Side-chain preferences of a minibinder against ALG13

A helical leucine, approached by three hydrophobic side chains of the starting binder, marked the modelled site on the target, the UDP-N-acetylglucosamine transferase subunit ALG13 from leotiomyceta. All structures described here were computed, and every gain, loss or unchanged result was likewise an estimate rather than a measurement.

Target sequence: MSVENVRAKRLCFVTIGATASFDALIKEALSDPFLEALRDAGFSDLLLQHGKEGGKIFEDFRRRNATASERVCGVSIEGFDSNKAGLGQEMRAVKGENGTAEGVVISHAGSGSILDALRIAVPLIVVPNPDLLDNHQVELAEELSNQGYVVHGRLSDLPSAIRQSEANRASQKSWPPVNSGEDPSGRGLAGVMDDEMGFVD

Starting 65-residue minibinder: QTRYQRPIRTLFLHYARNEDAAISFLRDLLDEEKYKKAKRIFLKYKRAGKLSDDQIFQLILKLVD

The binder's first two helices met that leucine, Leu115, and its surroundings, while its third and fourth faced the target helix bearing Met193 and Glu196. Each design was made from, and compared with, the best so far, called the incumbent.

The first design changed phenylalanine 25 to leucine and aspartate 54 to serine. In helix 2, Phe25 had rested on target Ser111 and Leu115; in helix 4, Asp54 had hydrogen-bonded to target Ser185. Predicted affinity fell sharply. Ser54 kept the hydrogen bond, but Leu25 hardly reached its partners, and binder Tyr15 lost its bonds to the target backbone. The missing aromatic ring was a plausible cause, though it was not tested alone.

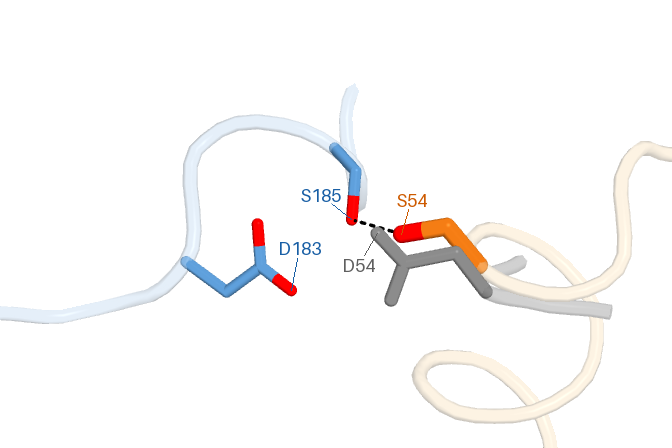
Aspartate 54 to serine beside target Asp183 and Ser185, with the old side chain gray, the new one orange and target residues blue. In every panel, a dashed line is a polar contact in that particular model; the description keeps to bonds found in a majority of the models.

Arginine 3 to threonine was paired with leucine 29 to glutamate. Arg3, in the opening loop, had touched target Val178, while Leu29 in helix 2 had covered Leu115 and bonded through its backbone to Arg119. Predicted binding was far weaker, and the binder could not be placed reliably. A charge beside Leu115 may have been costly, but there were no dependable contacts to check.

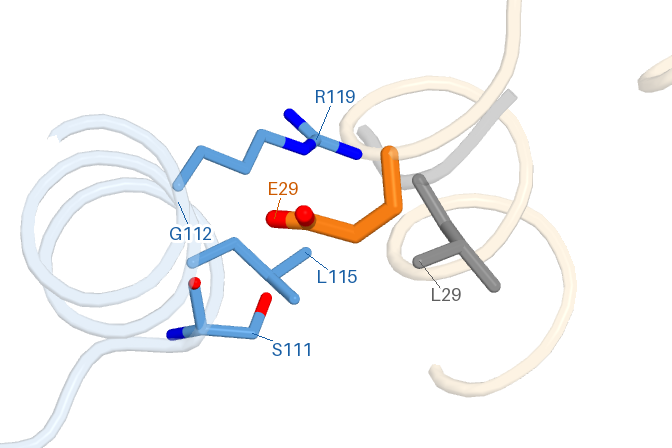
Leucine 29 to glutamate, overlaid on the earlier pose, with target Ser111, Gly112, Leu115 and Arg119.

Mutating aspartate 54 to asparagine neutralized a side chain that had bonded to target Ser185 near the like-charged Asp183. Predicted affinity was essentially unchanged. Asn54 hydrogen-bonded to both residues, so relieving the repulsion apparently mattered little.

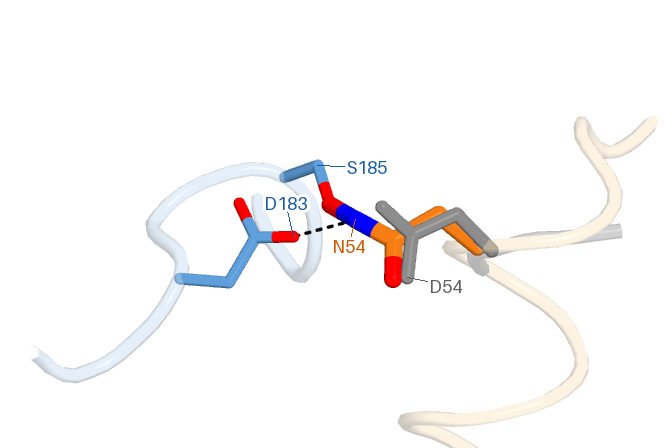
Aspartate 54 to asparagine with target Asp183 and Ser185.

Also in helix 4, glutamine 58 to phenylalanine replaced a residue lying against target Ser185 and Gly186. The design was predicted to bind about as tightly as the incumbent. The ring met Asp183, Gly186 and Leu189, a partly polar surface that perhaps offered it little burial.

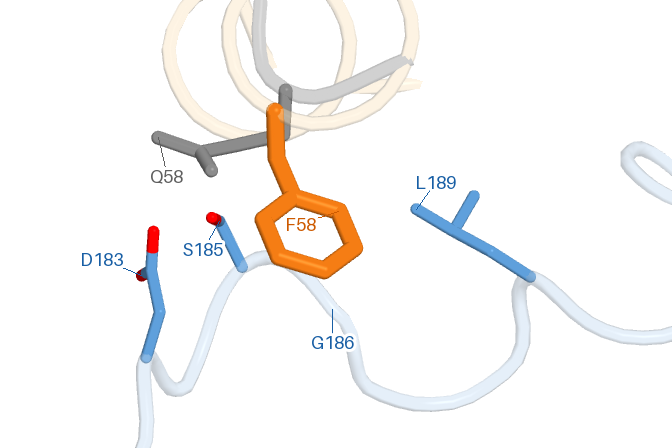
Glutamine 58 to phenylalanine among target Asp183, Ser185, Gly186 and Leu189.

The next design combined leucine 29 to isoleucine with glutamine 55 to arginine. Leu29 had engaged target Leu115 and Arg119, whereas Gln55 in helix 4 had only grazed Ser185, Arg187 and Leu189. A large fall in predicted affinity followed. The binder shifted, Ile29 scarcely touched Leu115, and Arg55 found no lasting partner. Isoleucine branches close to the backbone and may have fitted poorly, although the added charge could also have contributed.

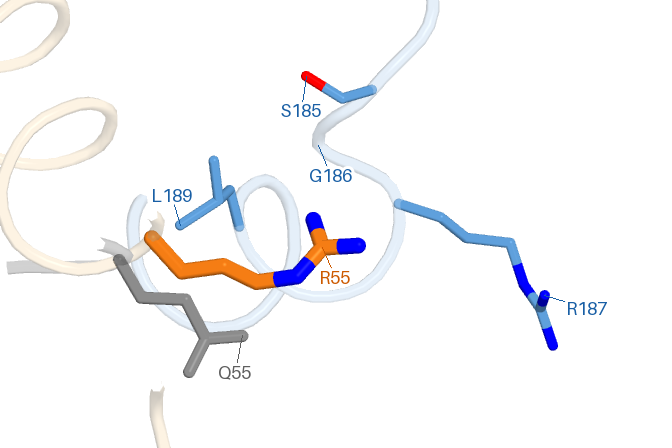
Glutamine 55 to arginine near target Ser185, Gly186, Arg187 and Leu189.

Leucine 11 to valine was tried with phenylalanine 25 to aspartate. From helix 1, Leu11 had nestled against target Ile114, Leu115 and Leu140, and Phe25 had covered Ser111 and Leu115. This design was predicted to bind much more weakly and yielded no trustworthy pose. Shortening one hydrophobic side chain while making another charged probably undermined the packing around Leu115.

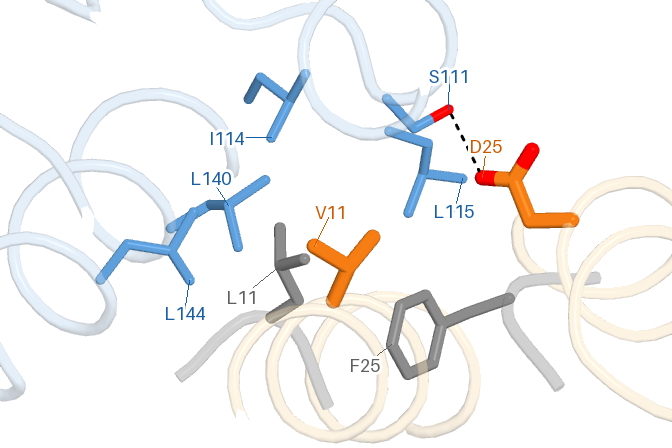
Leucine 11 to valine and phenylalanine 25 to aspartate, with target Ser111, Ile114, Leu115, Leu140 and Leu144.

The starting binder, still the incumbent, then received glutamine 1 to methionine and threonine 10 to valine. The terminal Gln1 had lacked a stable contact; Thr10 in helix 1 had touched target Glu143 and Leu144 and hydrogen-bonded to Gln147. Predicted affinity rose, and both mutations were carried forward. Val10 gave up the bond but added packing against Tyr149, while Met1 just brushed Asp183. Binder Tyr4 also moved from target Pro176 to Leu118 and Arg119. A methyl in place of a hydroxyl plausibly suited Leu144 and Tyr149, but neither mutation was isolated.

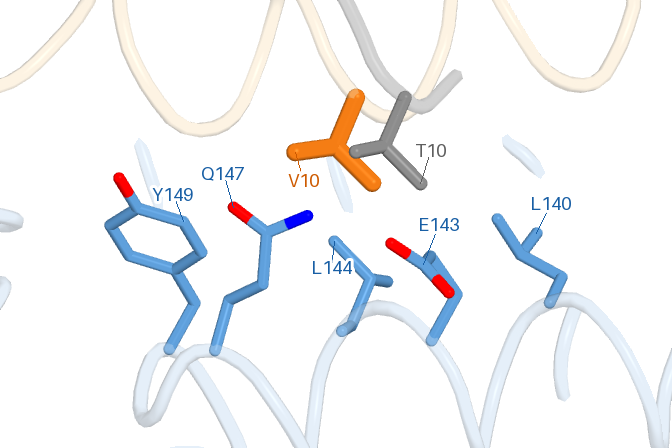
Threonine 10 to valine with target Leu140, Glu143, Leu144, Gln147 and Tyr149.

On this background, leucine 11 to methionine altered the side chain facing target Ile114, Leu115 and Leu140. Predicted binding was stronger, making this design the incumbent. Met11 retained Ile114 and Leu115 and exchanged Leu140 for Ser111 and Leu144. Its longer, flexible chain seemed better able to span the hydrophobic surface between the two target helices.

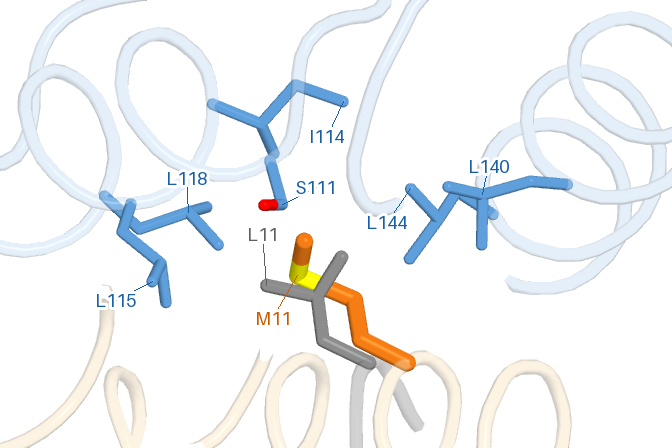
Leucine 11 to methionine among target Ser111, Ile114, Leu115, Leu118, Leu140 and Leu144.

Tyrosine 4 to phenylalanine removed the hydroxyl from a helix 1 residue that had leaned on target Leu118 and Arg119 and hydrogen-bonded to the latter. Predicted affinity held steady, and the incumbent stayed. Phe4 preserved the packing without the bond, suggesting that the ring did most of the work.

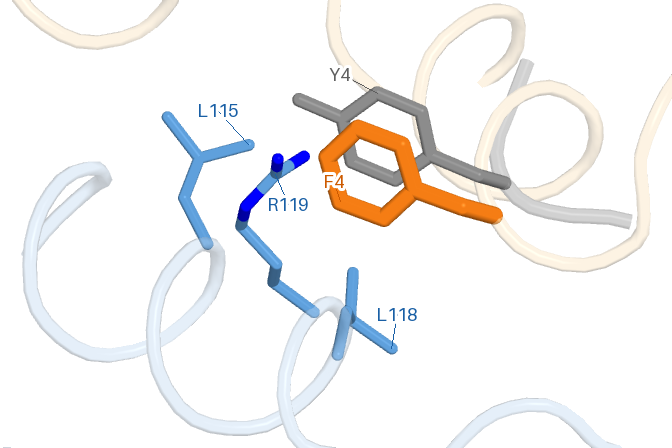
Tyrosine 4 to phenylalanine beside target Leu115, Leu118 and Arg119.

Isoleucine 8 to valine came with lysine 62 to proline. Ile8 in helix 1 had contacted target Leu115, and Lys62 in helix 4 had lain against Met193. The design was predicted to bind more tightly and became the incumbent. Val8 only skimmed Leu115, and Pro62 remained on Met193. Elsewhere, binder Arg3 gained a hydrogen bond to target Ser174, and binder Tyr4 and Leu51 reached Leu115 and Leu189, respectively. Contacts at the mutated positions did not explain the gain. Proline usually disrupts helices but may have been tolerated so near the chain's end.

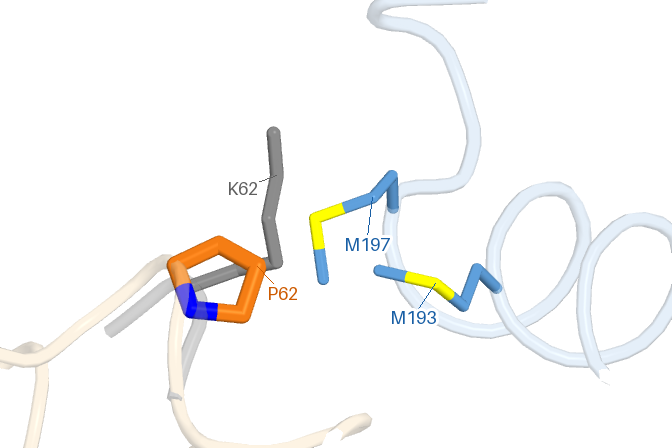
Lysine 62 to proline with target Met193 and Met197.

Within helix 1, methionine 11 to tyrosine was combined with histidine 14 to isoleucine. Met11 had spanned target Ser111, Ile114, Leu115 and Leu144. His14 had sat against His136, Glu139 and Leu140, hydrogen-bonding to Glu143 and the His136 backbone. Predicted affinity fell steeply. Tyr11 bonded to the Ser111 backbone but lost Leu115 and Leu144, and Ile14 kept its packing without the hydrogen bonds. An ill-fitting rigid ring, the lost polar bonds, or both could have been responsible.

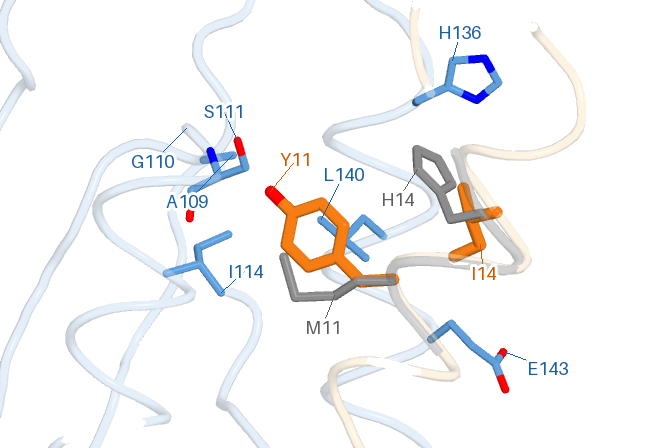
Methionine 11 to tyrosine and histidine 14 to isoleucine, with target residues including Ser111, Ile114, His136, Leu140 and Glu143.

Another design carried arginine 3 to serine and arginine 17 to asparagine. Arg3 had bonded to target Ser174 and stretched along Pro176 and Val178, while Arg17 in helix 1 had formed a salt bridge with Glu139. There was little change in predicted binding, and the incumbent was retained. Neither new residue held a target contact, which implied that these interactions had contributed little.

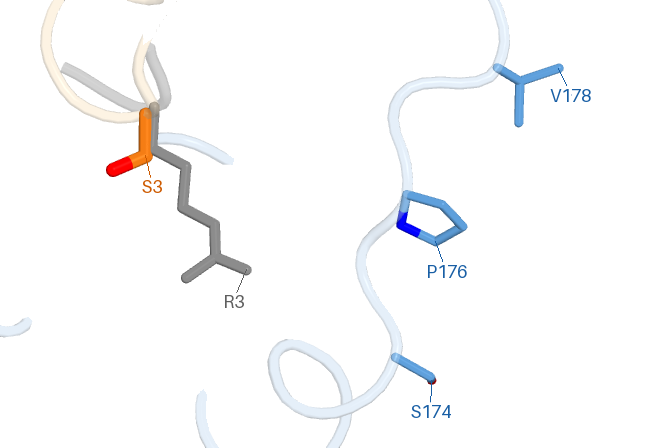
Arginine 3 to serine near target Ser174, Pro176 and Val178.

Proline 7 to valine changed a helix 1 residue seated against target Leu118 and Tyr149. Predicted binding was weaker. Val7 touched the same pair, but binder Arg6 and Val10 lost contact with Tyr149, and binder Arg3 gained it while losing Ser174. Proline's compact ring may have held this end of the helix in a better position.

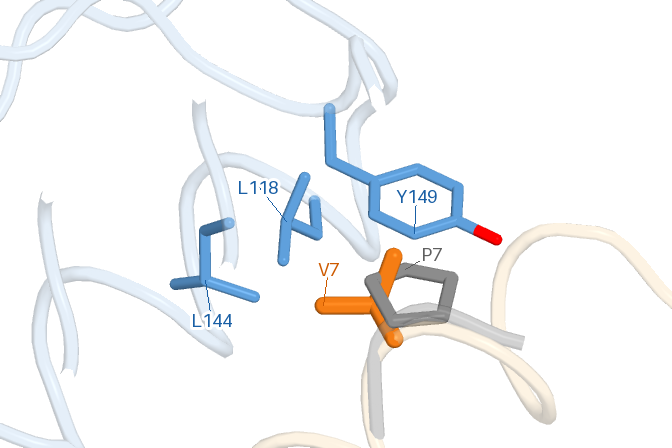
Proline 7 to valine with target Leu118, Leu144 and Tyr149.

Arginine 17 to glutamate reversed the charge paired with target Glu139, while leucine 59 to methionine lengthened a helix 4 residue resting on Val192 and Met193. Predicted affinity stayed about level, and neither mutation was kept. Glu17 had no consistent partner, and Met59 added Glu196 to its contacts. The salt bridge again appeared dispensable, although opposing effects could have cancelled.

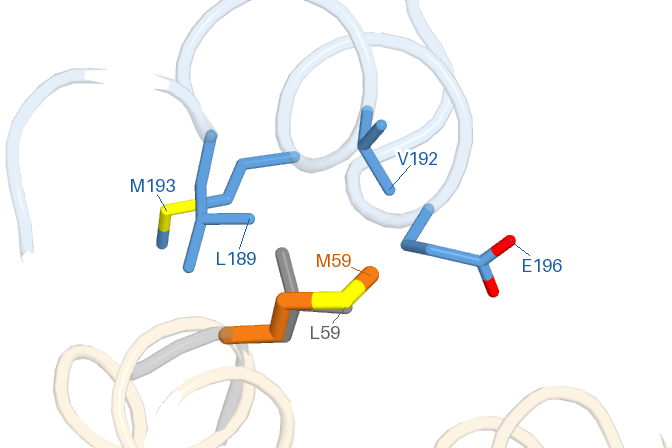
Leucine 59 to methionine among target Leu189, Val192, Met193 and Glu196.

In helix 3, arginine 40 to lysine shortened a side chain that had formed a salt bridge with target Glu196. Predicted binding was comparable to that of the incumbent, which remained in place. Lys40 made no persistent contact, but binder Lys44 still paired with Glu196 and perhaps sufficed.

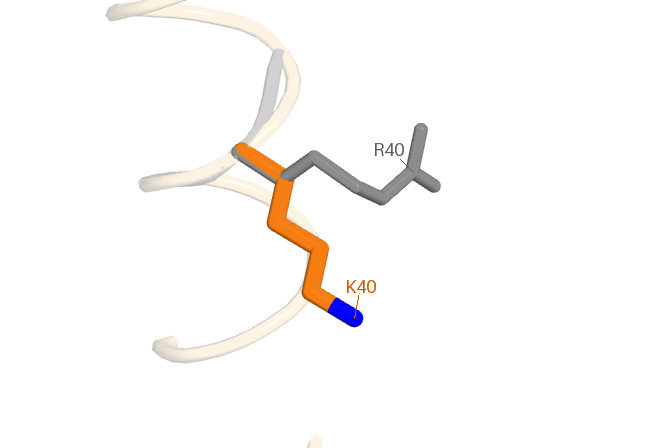
Arginine 40 to lysine, with the old binder overlaid on the new pose and no target residue near enough to draw.

The best design overall carried glutamine 1 to methionine, isoleucine 8 to valine, threonine 10 to valine, leucine 11 to methionine and lysine 62 to proline. It was predicted to bind far more tightly than the starting binder, with a confidently modelled interface.

Its sequence: MTRYQRPVRVMFLHYARNEDAAISFLRDLLDEEKYKKAKRIFLKYKRAGKLSDDQIFQLILPLVD

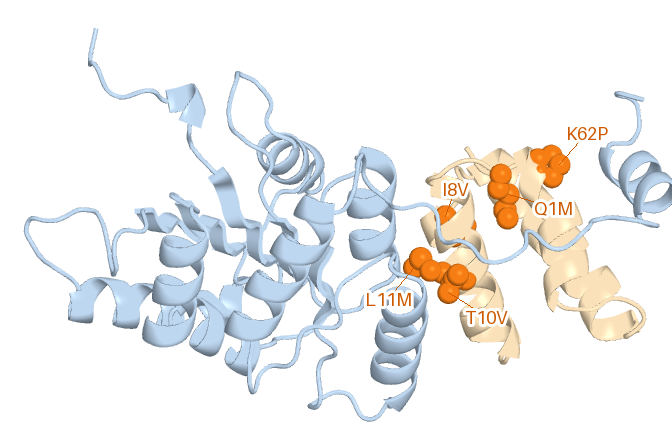
The final complex, with the target pale blue, the binder pale orange and side chains differing from the start as orange spheres.

Taken together, the predictions favored closely fitted hydrophobic side chains across target Ile114, Leu115, Leu118, Leu144 and Tyr149. The clearest preferences in the binder were flexible methionine at position 11 and proline at 7, and either tyrosine or phenylalanine served at 4. Paired mutations gave less direct support for valine at 10, hydrogen-bonding histidine at 14, phenylalanine at 25 and leucine at 29. The predictions disfavored valine at 7 and designs that shrank position 25, put an acid beside target Leu115, placed valine or tyrosine at 11, or combined isoleucine at 29 with arginine at 55. They were largely indifferent to the salt bridges from binder positions 17 and 40, to neutralizing 54, and to extra packing at 58 and 59.